The target is a Regulator of ribonuclease activity B domain-containing protein from Rathayibacter.

Target sequence: MSEQSTAPDTSAVGTPAPGTPVSSAPVSSTPASSRPSALEAQRERAAQQLEVRLRYGDQVCELREVDHFAVFSSRSRARRAGRALVASGFEIAISRLRLRLVLVASHHAAVDEEATTAFLRQVIDAVEREGGRYDGWRAEIVPAH

Starting minibinder sequence: RRRRRRRPFPLPSNATPREQFEAMIDYLRERGELSPEEEAELRAKFAALMERGSGALIAQFLYLLYLYIN

Folding the sequences together gives this model.
């Protein structure tokens, strides 16, 4: 109902994302005062996903569209993060759902370990610099031939 | 009784946009939360987005629908 730019309630839109943290088993073994950063949590999820992709025959070094999801508490913060990501070559879409400002950032990338570490660092930095919360990424399997 | 949506609507991160859309429509229909008129409107919006081709806008539409469900 809070989507005022779309009068009907039927305008709910969104892409399912791996939005739940999988950090029930943090990878850090530092003293208990340490919590995994968003980057560390997402790298662990990406590693688990990479294993699945390899079993399904994904050509992980091939470029494909990768979509990133984040939420912000204000439109100006979402716009600032979006401008930084546009400057880095991402395509950006921002909309509101209830009290959340939703940002989607899309680009083409591989999904091997090195590529995922790089885009996770890049997008999470831009999002958190503006106080947003990174909510995950998705990309299709690229099959052989 | 508050809305408890503890079962996230899980789609594999490897699903295509159409697969994600159809699964969410099926989910809403099975729960009785989607009238035929609402379904037709969602399908028309999705079809227009798929035709116009912006990956980010398609992903945004699906993510917002996912958030609405969950």
């Amino acid at each position: 109902m809070s989507e005022q730019s779309t009068a009907p309630d039927t305008s709910a839109v969104g892409t399912p994302a791996p939005g739940t943290p999988v950090s029930s088993a943090p990878v850090s073994s530092t003293p208990a005062s340490s919590r995994p950063s968003a980057l560390e949590a997402q790298r662990e999820r990406a590693a688990q996903q990479l294993e699945v992709r390899l079993r399904y025959g994904d050509q992980v070094c091939e470029l494909r569209e990768v979509d990133h999801f984040a939420v912000f508490s204000s439109r100006s913060r979402a716009r600032r993060a979006g401008r930084a990501l546009v400057a880095s070559g991402f395509e950006i879409a921002i909309s509101r759902l209830r009290l959340r400002l939703v940002l989607v950032a899309s680009h083409h990338a591989a999904v091997d370990e090195e590529a995922t570490t790089a885009f996770l660092r890049q997008v999470i930095d831009a999002v958190e610099r503006e106080g947003g919360r990174y909510d995950g990424w998705r990309a299709e399997i690229v099959p052989a031939h | 009784r508050r809305r408890r949506r503890r079962r996230p609507f899980p789609l594999p991160s490897n699903a295509t946009p159409r697969e994600q859309f159809e699964a969410m429509i099926d989910y809403l229909r099975e729960r009785g939360e989607l009238s035929p008129e609402e379904e037709a409107e969602l399908r028309a919006k999705f079809a227009a987005l798929m035709e116009r081709g912006s990956g980010a806008l398609i992903a945004q539409f699906l993510y917002l629908l996912y958030l609405y469900i969950n």

Every structure and binding outcome here is predicted from a model of the interface, not measured.

## Step 1: Y63H, Y66F, L67F

These mutations replace two tyrosines and a leucine in binder helix 3. The starting design, our first reference, cannot be placed reliably on the target, so the old contacts are unknown. Predicted affinity declines from the reference. The variant has no reliable placement either, leaving the loss unexplained, and the reference stays.

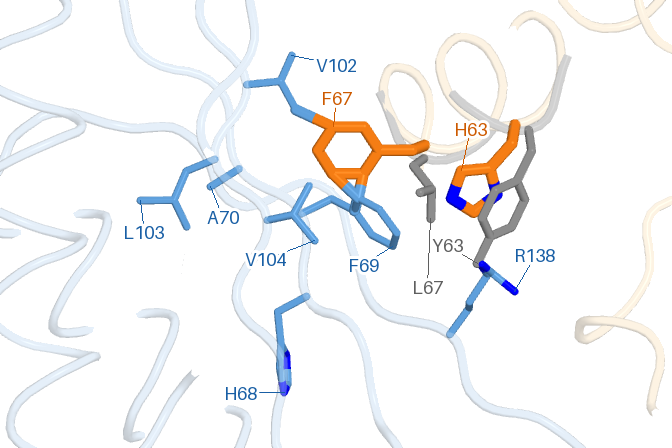
Y63H and L67F near target F69, V102 and R138, with the old binder overlaid on the new pose, old side chains gray, new ones orange and target residues blue. Only one of the repeated predictions is pictured each time, with dashes for its possible hydrogen bonds; the text counts only contacts that most of the models share.

## Step 2: I58T, L62S, Y63L

Again in helix 3, two hydrophobic residues become small and polar, and a tyrosine becomes leucine. None has known contacts. The prediction marks this set as affinity-reducing, and it is dropped. No dependable binding geometry emerges to show why.

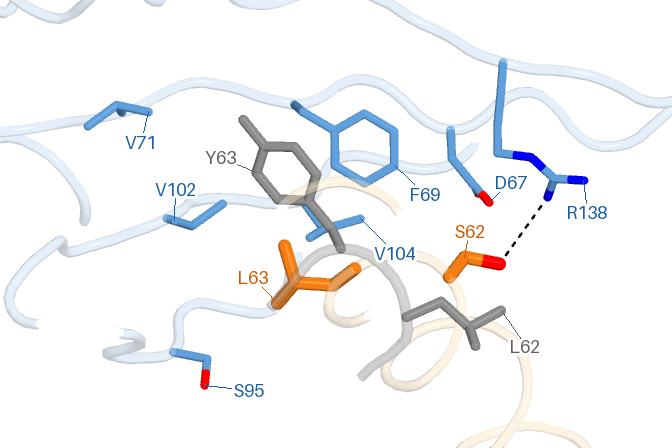
Y63L and L62S, with target D67, F69, V71 and V102.

## Step 3: N14F

A polar asparagine in the binder loop before helix 1, with no assignable partners, becomes phenylalanine. The N14F variant is predicted to gain a great deal of affinity and becomes the reference.

The binder now has a well-defined pose, with F14 against target helix residues Q49 and V52 and target loop residue I141. The ring probably supplies a nonpolar anchor, burying valine and isoleucine surface that a short amide covers poorly.

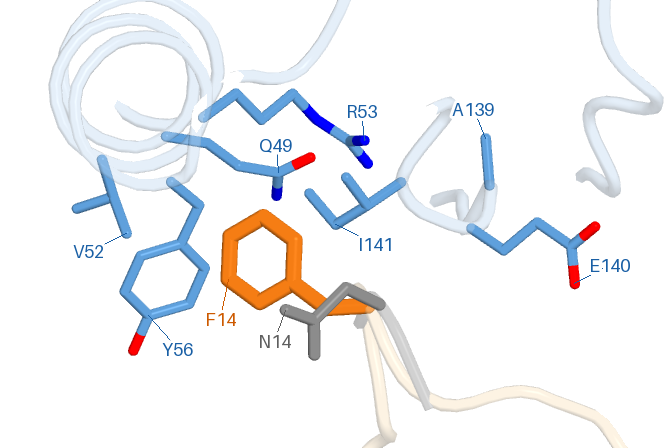
N14F, with target Q49, V52 and I141.

## Step 4: L11M, Q60H, Y63R

Binder loop residue L11 rests on target F69. In helix 3, Q60 lies against target A93, S95 and V104 and hydrogen-bonds to the A93 backbone, while Y63 meets target F69, V102 and D135, hydrogen-bonding to the last. For this combination, predicted binding is far lower, and the reference stands.

The defined pose disappears. Histidine may lack glutamine's reach, and arginine may suit the nonpolar patch poorly, but the effects cannot be separated.

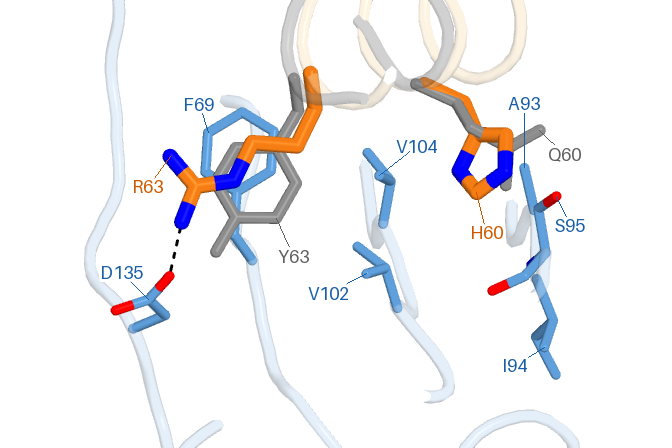
Q60H and Y63R, with target F69, A93, S95 and D135.

## Step 5: L11G, F14N, A15K

In the binder loop, L11 touches target F69, F14 covers target Q49, V52 and I141, and the A15 backbone hydrogen-bonds to target R138. As a result of these mutations, modelled affinity decreases, so they are discarded.

In a shifted pose, K15 keeps the backbone bond, but G11 only grazes target V22 and N14 retains just I141. Given step 3, losing the ring is a likely contributor.

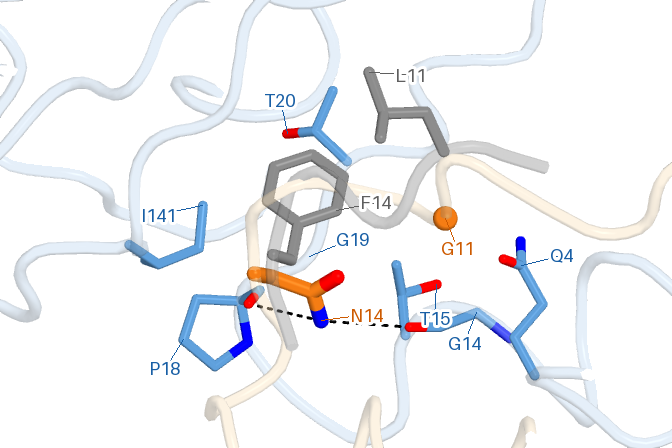
F14N and L11G near target Q4, P18 and I141, with the old binder overlaid on the new pose.

## Step 6: F14L, G55K, A59G

Binder F14 sits on target Q49, V52 and I141. In helix 3, G55 skims target E65, D67, E91 and S106, and A59 rests on D67. The mutations greatly weaken predicted binding and are not kept.

The variant has no trustworthy pose. Leucine may cover the anchor site less well, lysine may be too bulky despite the nearby acids, or glycine may loosen the helix.

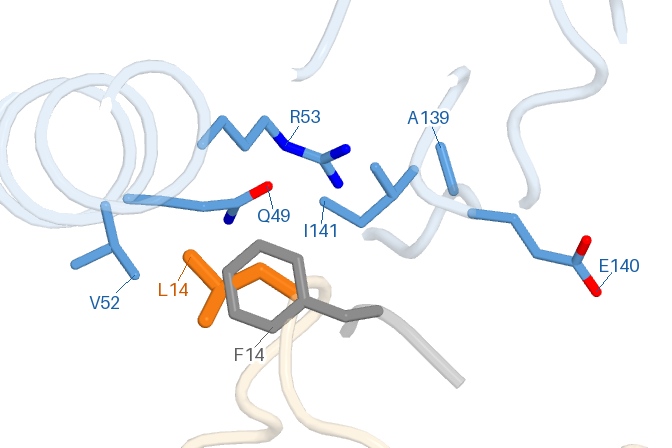
F14L, with target Q49, V52, R53 and I141.

## Step 7: F14M

The binder ring that contacts target Q49, V52 and I141 gives way to flexible methionine. Predicted affinity improves over the reference, and F14M is carried forward.

M14 keeps those partners, reaches target R53 and forms a backbone-to-backbone hydrogen bond with I141. An unbranched nonpolar chain plausibly fills the site while letting the backbones approach. Elsewhere, binder L67 gains target V102, while binder Q60 loses its contact with V104 and its bond to A93.

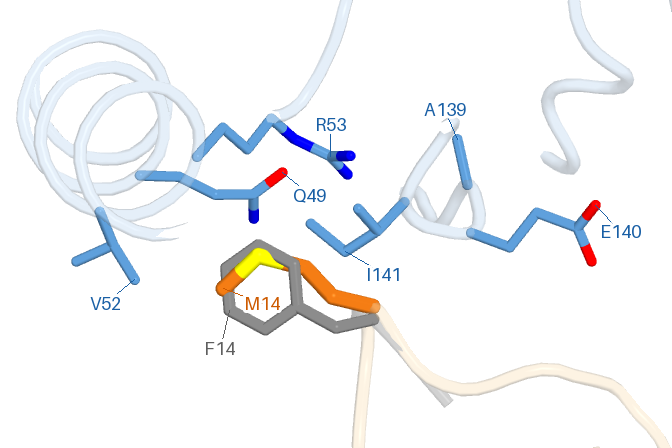
F14M, with target Q49, V52, R53 and I141.

## Step 8: G55P, A56P, Q60M

In binder helix 3, G55 only brushes the target, A56 touches target E91, and Q60 touches target A93. The set is computed to be affinity-enhancing and gives the next reference.

P55 meets target E65, P56 sits on target E91, I92, A93, V104 and S106, and M60 spreads over target A93, I94, S95, V102, L103 and V104. Binder A59 gains target F69, while binder L67 leaves V102. Broader nonpolar coverage of the target's strands probably helps, and proline is often tolerated near the start of a helix, though no single mutation can take the credit.

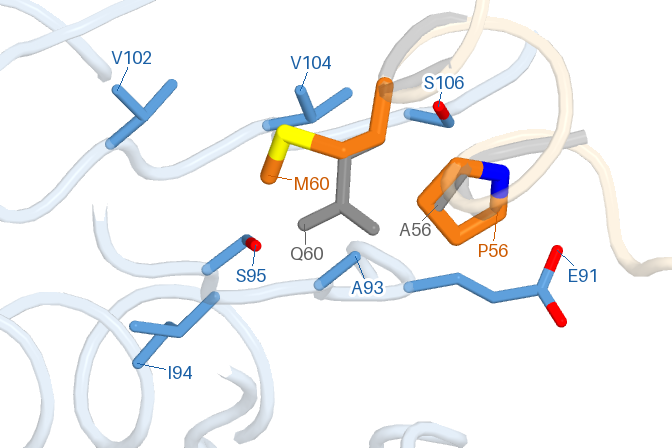
Q60M and A56P near target E91, A93, S95 and V104, with the old binder overlaid on the new pose.

## Step 9: S13G, P17K, L67Q

Binder loop residue S13 touches target R138 and pairs its backbone with that of target A139. P17, in helix 1, grazes target R138 and E140, and L67, in helix 3, rests on target L97. This variant is expected to gain affinity and replaces the reference.

The pose moves, and K17 forms salt bridges with target E65 and D67. G13 keeps the backbone bond and Q67 stays on L97, while binder A15 and Q20 lose their contacts with R138. Charge pairing is a plausible source of the gain, but P17K is not tested alone.

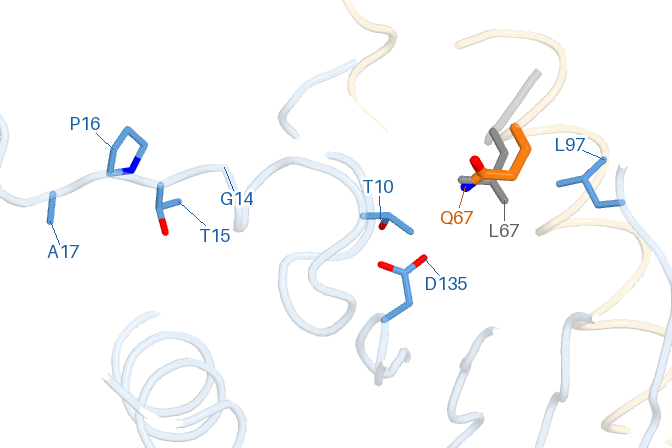
L67Q, with target T10, L97 and D135.

## Step 10: L11Q

Binder L11, which now lies against target R138, becomes polar glutamine. For L11Q, predicted binding is about steady, and the reference is retained.

Q11 makes no lasting contact, but the pose adjusts and binder P12 meets R138 instead, which may compensate.

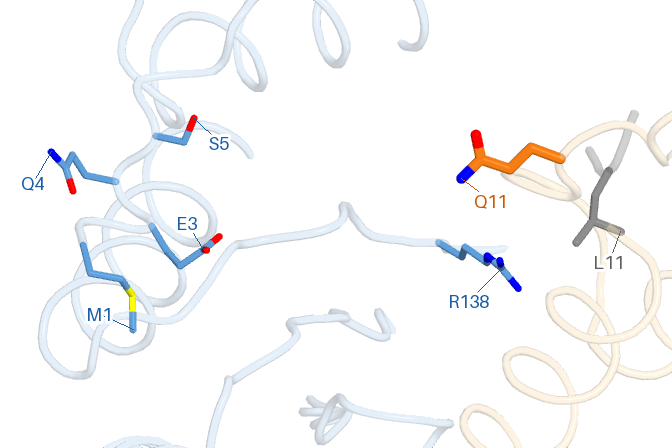
L11Q, with target M1, Q4 and R138.

## Step 11: I69V

I69, at the end of binder helix 3, makes only glancing contact with target M1. With I69V, computed affinity roughly holds, and the reference is unchanged.

In the shifted pose, V69 has no persistent partner. There was probably little interaction here to lose.

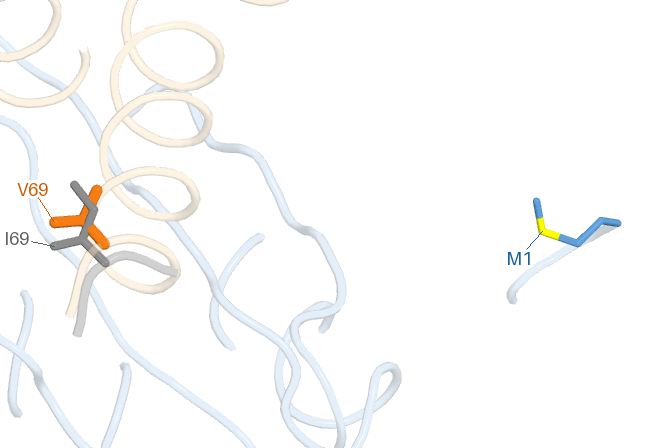
I69V, with target M1.

## Step 12: M14W, A59M, Q67L

Binder M14 contacts target Q49, V52, R53 and I141. On helix 3, A59 touches target D67 and F69, and Q67 touches target L97. The mutations leave predicted binding essentially unchanged and are not adopted.

As the pose shifts, W14 trades target R53 for Y56 and loses the backbone bond to I141, M59 adds target R138, and L67 stays on L97. The backbones of binder A15 and K17 gain hydrogen bonds to target R138 and E140, respectively, but K17 loses its D67 salt bridge and approaches the positively charged R138. Gains and losses may cancel.

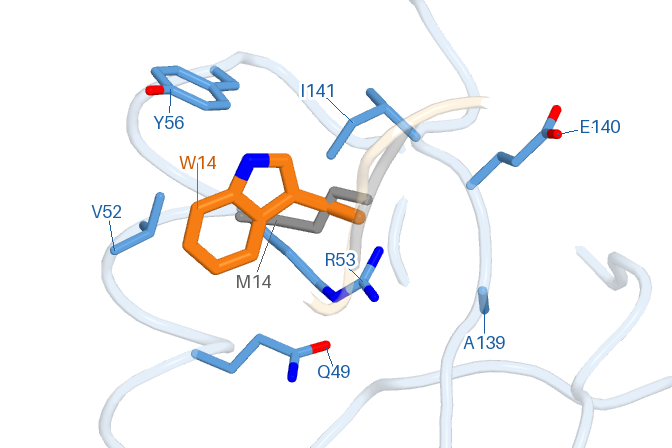
M14W, with target Q49, V52, Y56 and I141.

## Step 13: M14N, T16S, M60Y

Binder M14 occupies the site around target V52 and I141, loop residue T16 rests on target E140, and M60 spans the target strands carrying A93 and V104. Modelled affinity falls below that of the reference, which remains in place.

The pose changes. N14 keeps its contact and backbone bond with I141 but loses the target helix, and S16 scarcely reaches E140. Y60 hydrogen-bonds to the backbone of target R96 but gives up A93, I94 and L103. Hydrogen bonds seem not to make up for the lost packing, although each mutation's share is unknown.

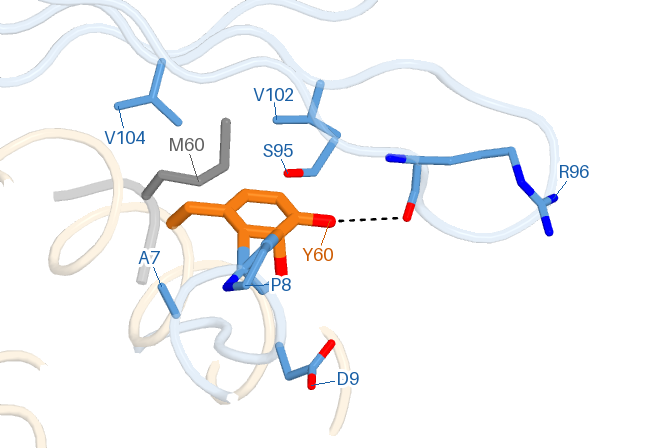
M60Y, with target S95, R96, V102 and V104.

## Step 14: P10L

Binder loop residue P10 has no stable contact with the target. P10L is predicted to be about affinity-neutral and is not carried forward.

The pose shifts, but L10 also finds no partner, suggesting that this side chain lies outside the interface.

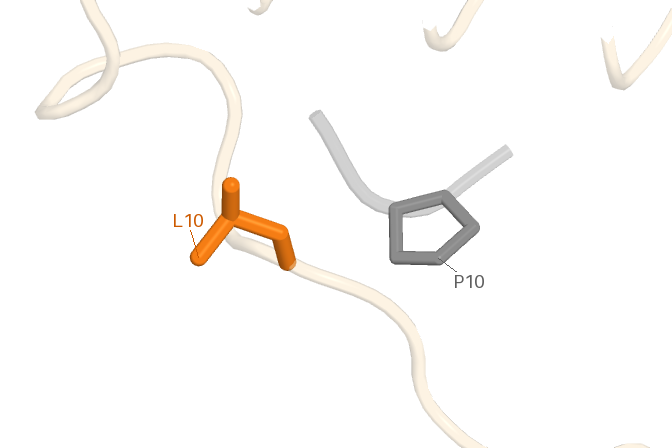
P10L, with the old binder overlaid on the new pose and no target residue near enough to draw.

## Step 15: P10L, L11I, L57M

In the binder loop, P10 has no regular partner and L11 touches target R138. In helix 3, L57 just brushes target A93. The variant is expected to keep roughly the affinity of the reference, which stays.

In the altered pose, neither L10 nor I11 holds a contact, and M57 still only brushes A93. As in step 10, the contact made by L11 appears dispensable.

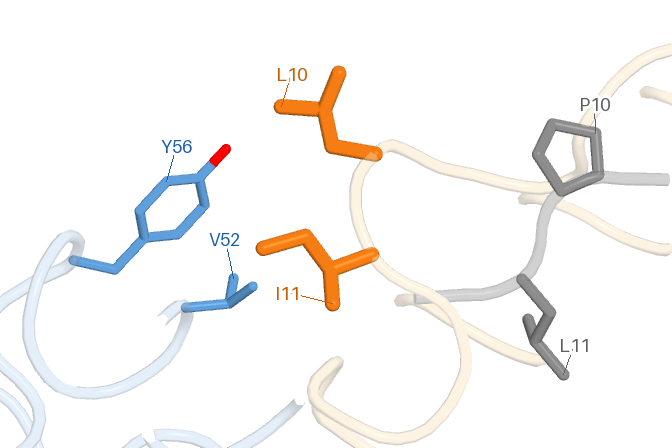
L11I and P10L, with target V52 and Y56 and the old binder overlaid on the new pose.

## Step 16: Y63V

Y63, in binder helix 3, lies against target F69 and V102 and hydrogen-bonds to target D135. For Y63V, modelled binding is about level, and the reference keeps its tyrosine.

V63 retains only F69. With a shift in pose, binder Q67 gains a hydrogen bond to target R98 and binder L11 leaves R138. The D135 bond thus seems nonessential, perhaps because the new bond offsets it.

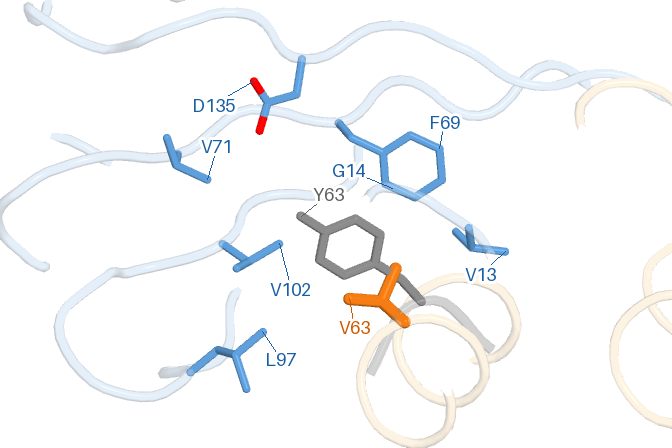
Y63V, with target F69, V102 and D135.

## The best design

The best design is the step 9 variant, predicted to bind far better than the start and with a confidently modelled interface. Relative to the start, it carries S13G, N14M, P17K, G55P, A56P, Q60M and L67Q.

Final sequence: RRRRRRRPFPLPGMATKREQFEAMIDYLRERGELSPEEEAELRAKFAALMERGSPPLIAMFLYLLYQYIN

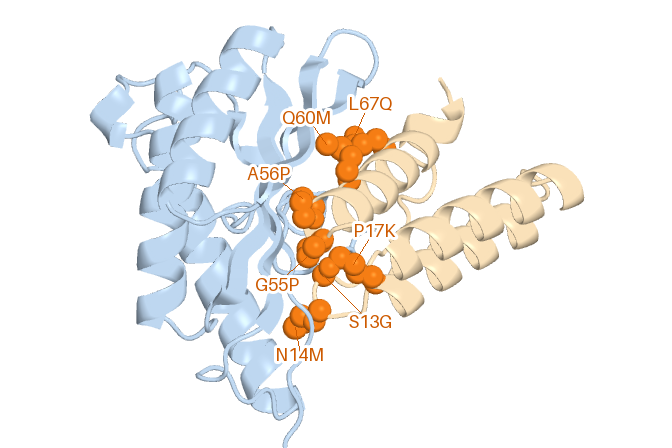
The whole final complex, with the target pale blue, the binder pale orange and side chains that differ from the start as orange spheres.

## What this target wants

The predictions most clearly favor a sizeable nonpolar side chain at binder position 14, against target Q49, V52 and I141. Methionine outperforms phenylalanine, and tryptophan is tolerated in combination. The loop is also held by backbone bonds from binder positions 13 and 14 to target A139 and I141.

On the target's strands, they favor prolines at binder positions 55 and 56, a flexible hydrophobic methionine at 60, and a positively charged lysine at 17 beside target E65 and D67. These preferences come from grouped mutations and are individually less certain. Binder position 63 can meet target F69 with tyrosine or valine, while positions 10, 11, 57 and 69 tolerate the changes tried in the final design.

The predictions argue against asparagine at binder position 14. They also suggest caution with lysine at 55, glycine at 59, histidine or tyrosine at 60 and arginine at 63, although each appears only alongside other mutations.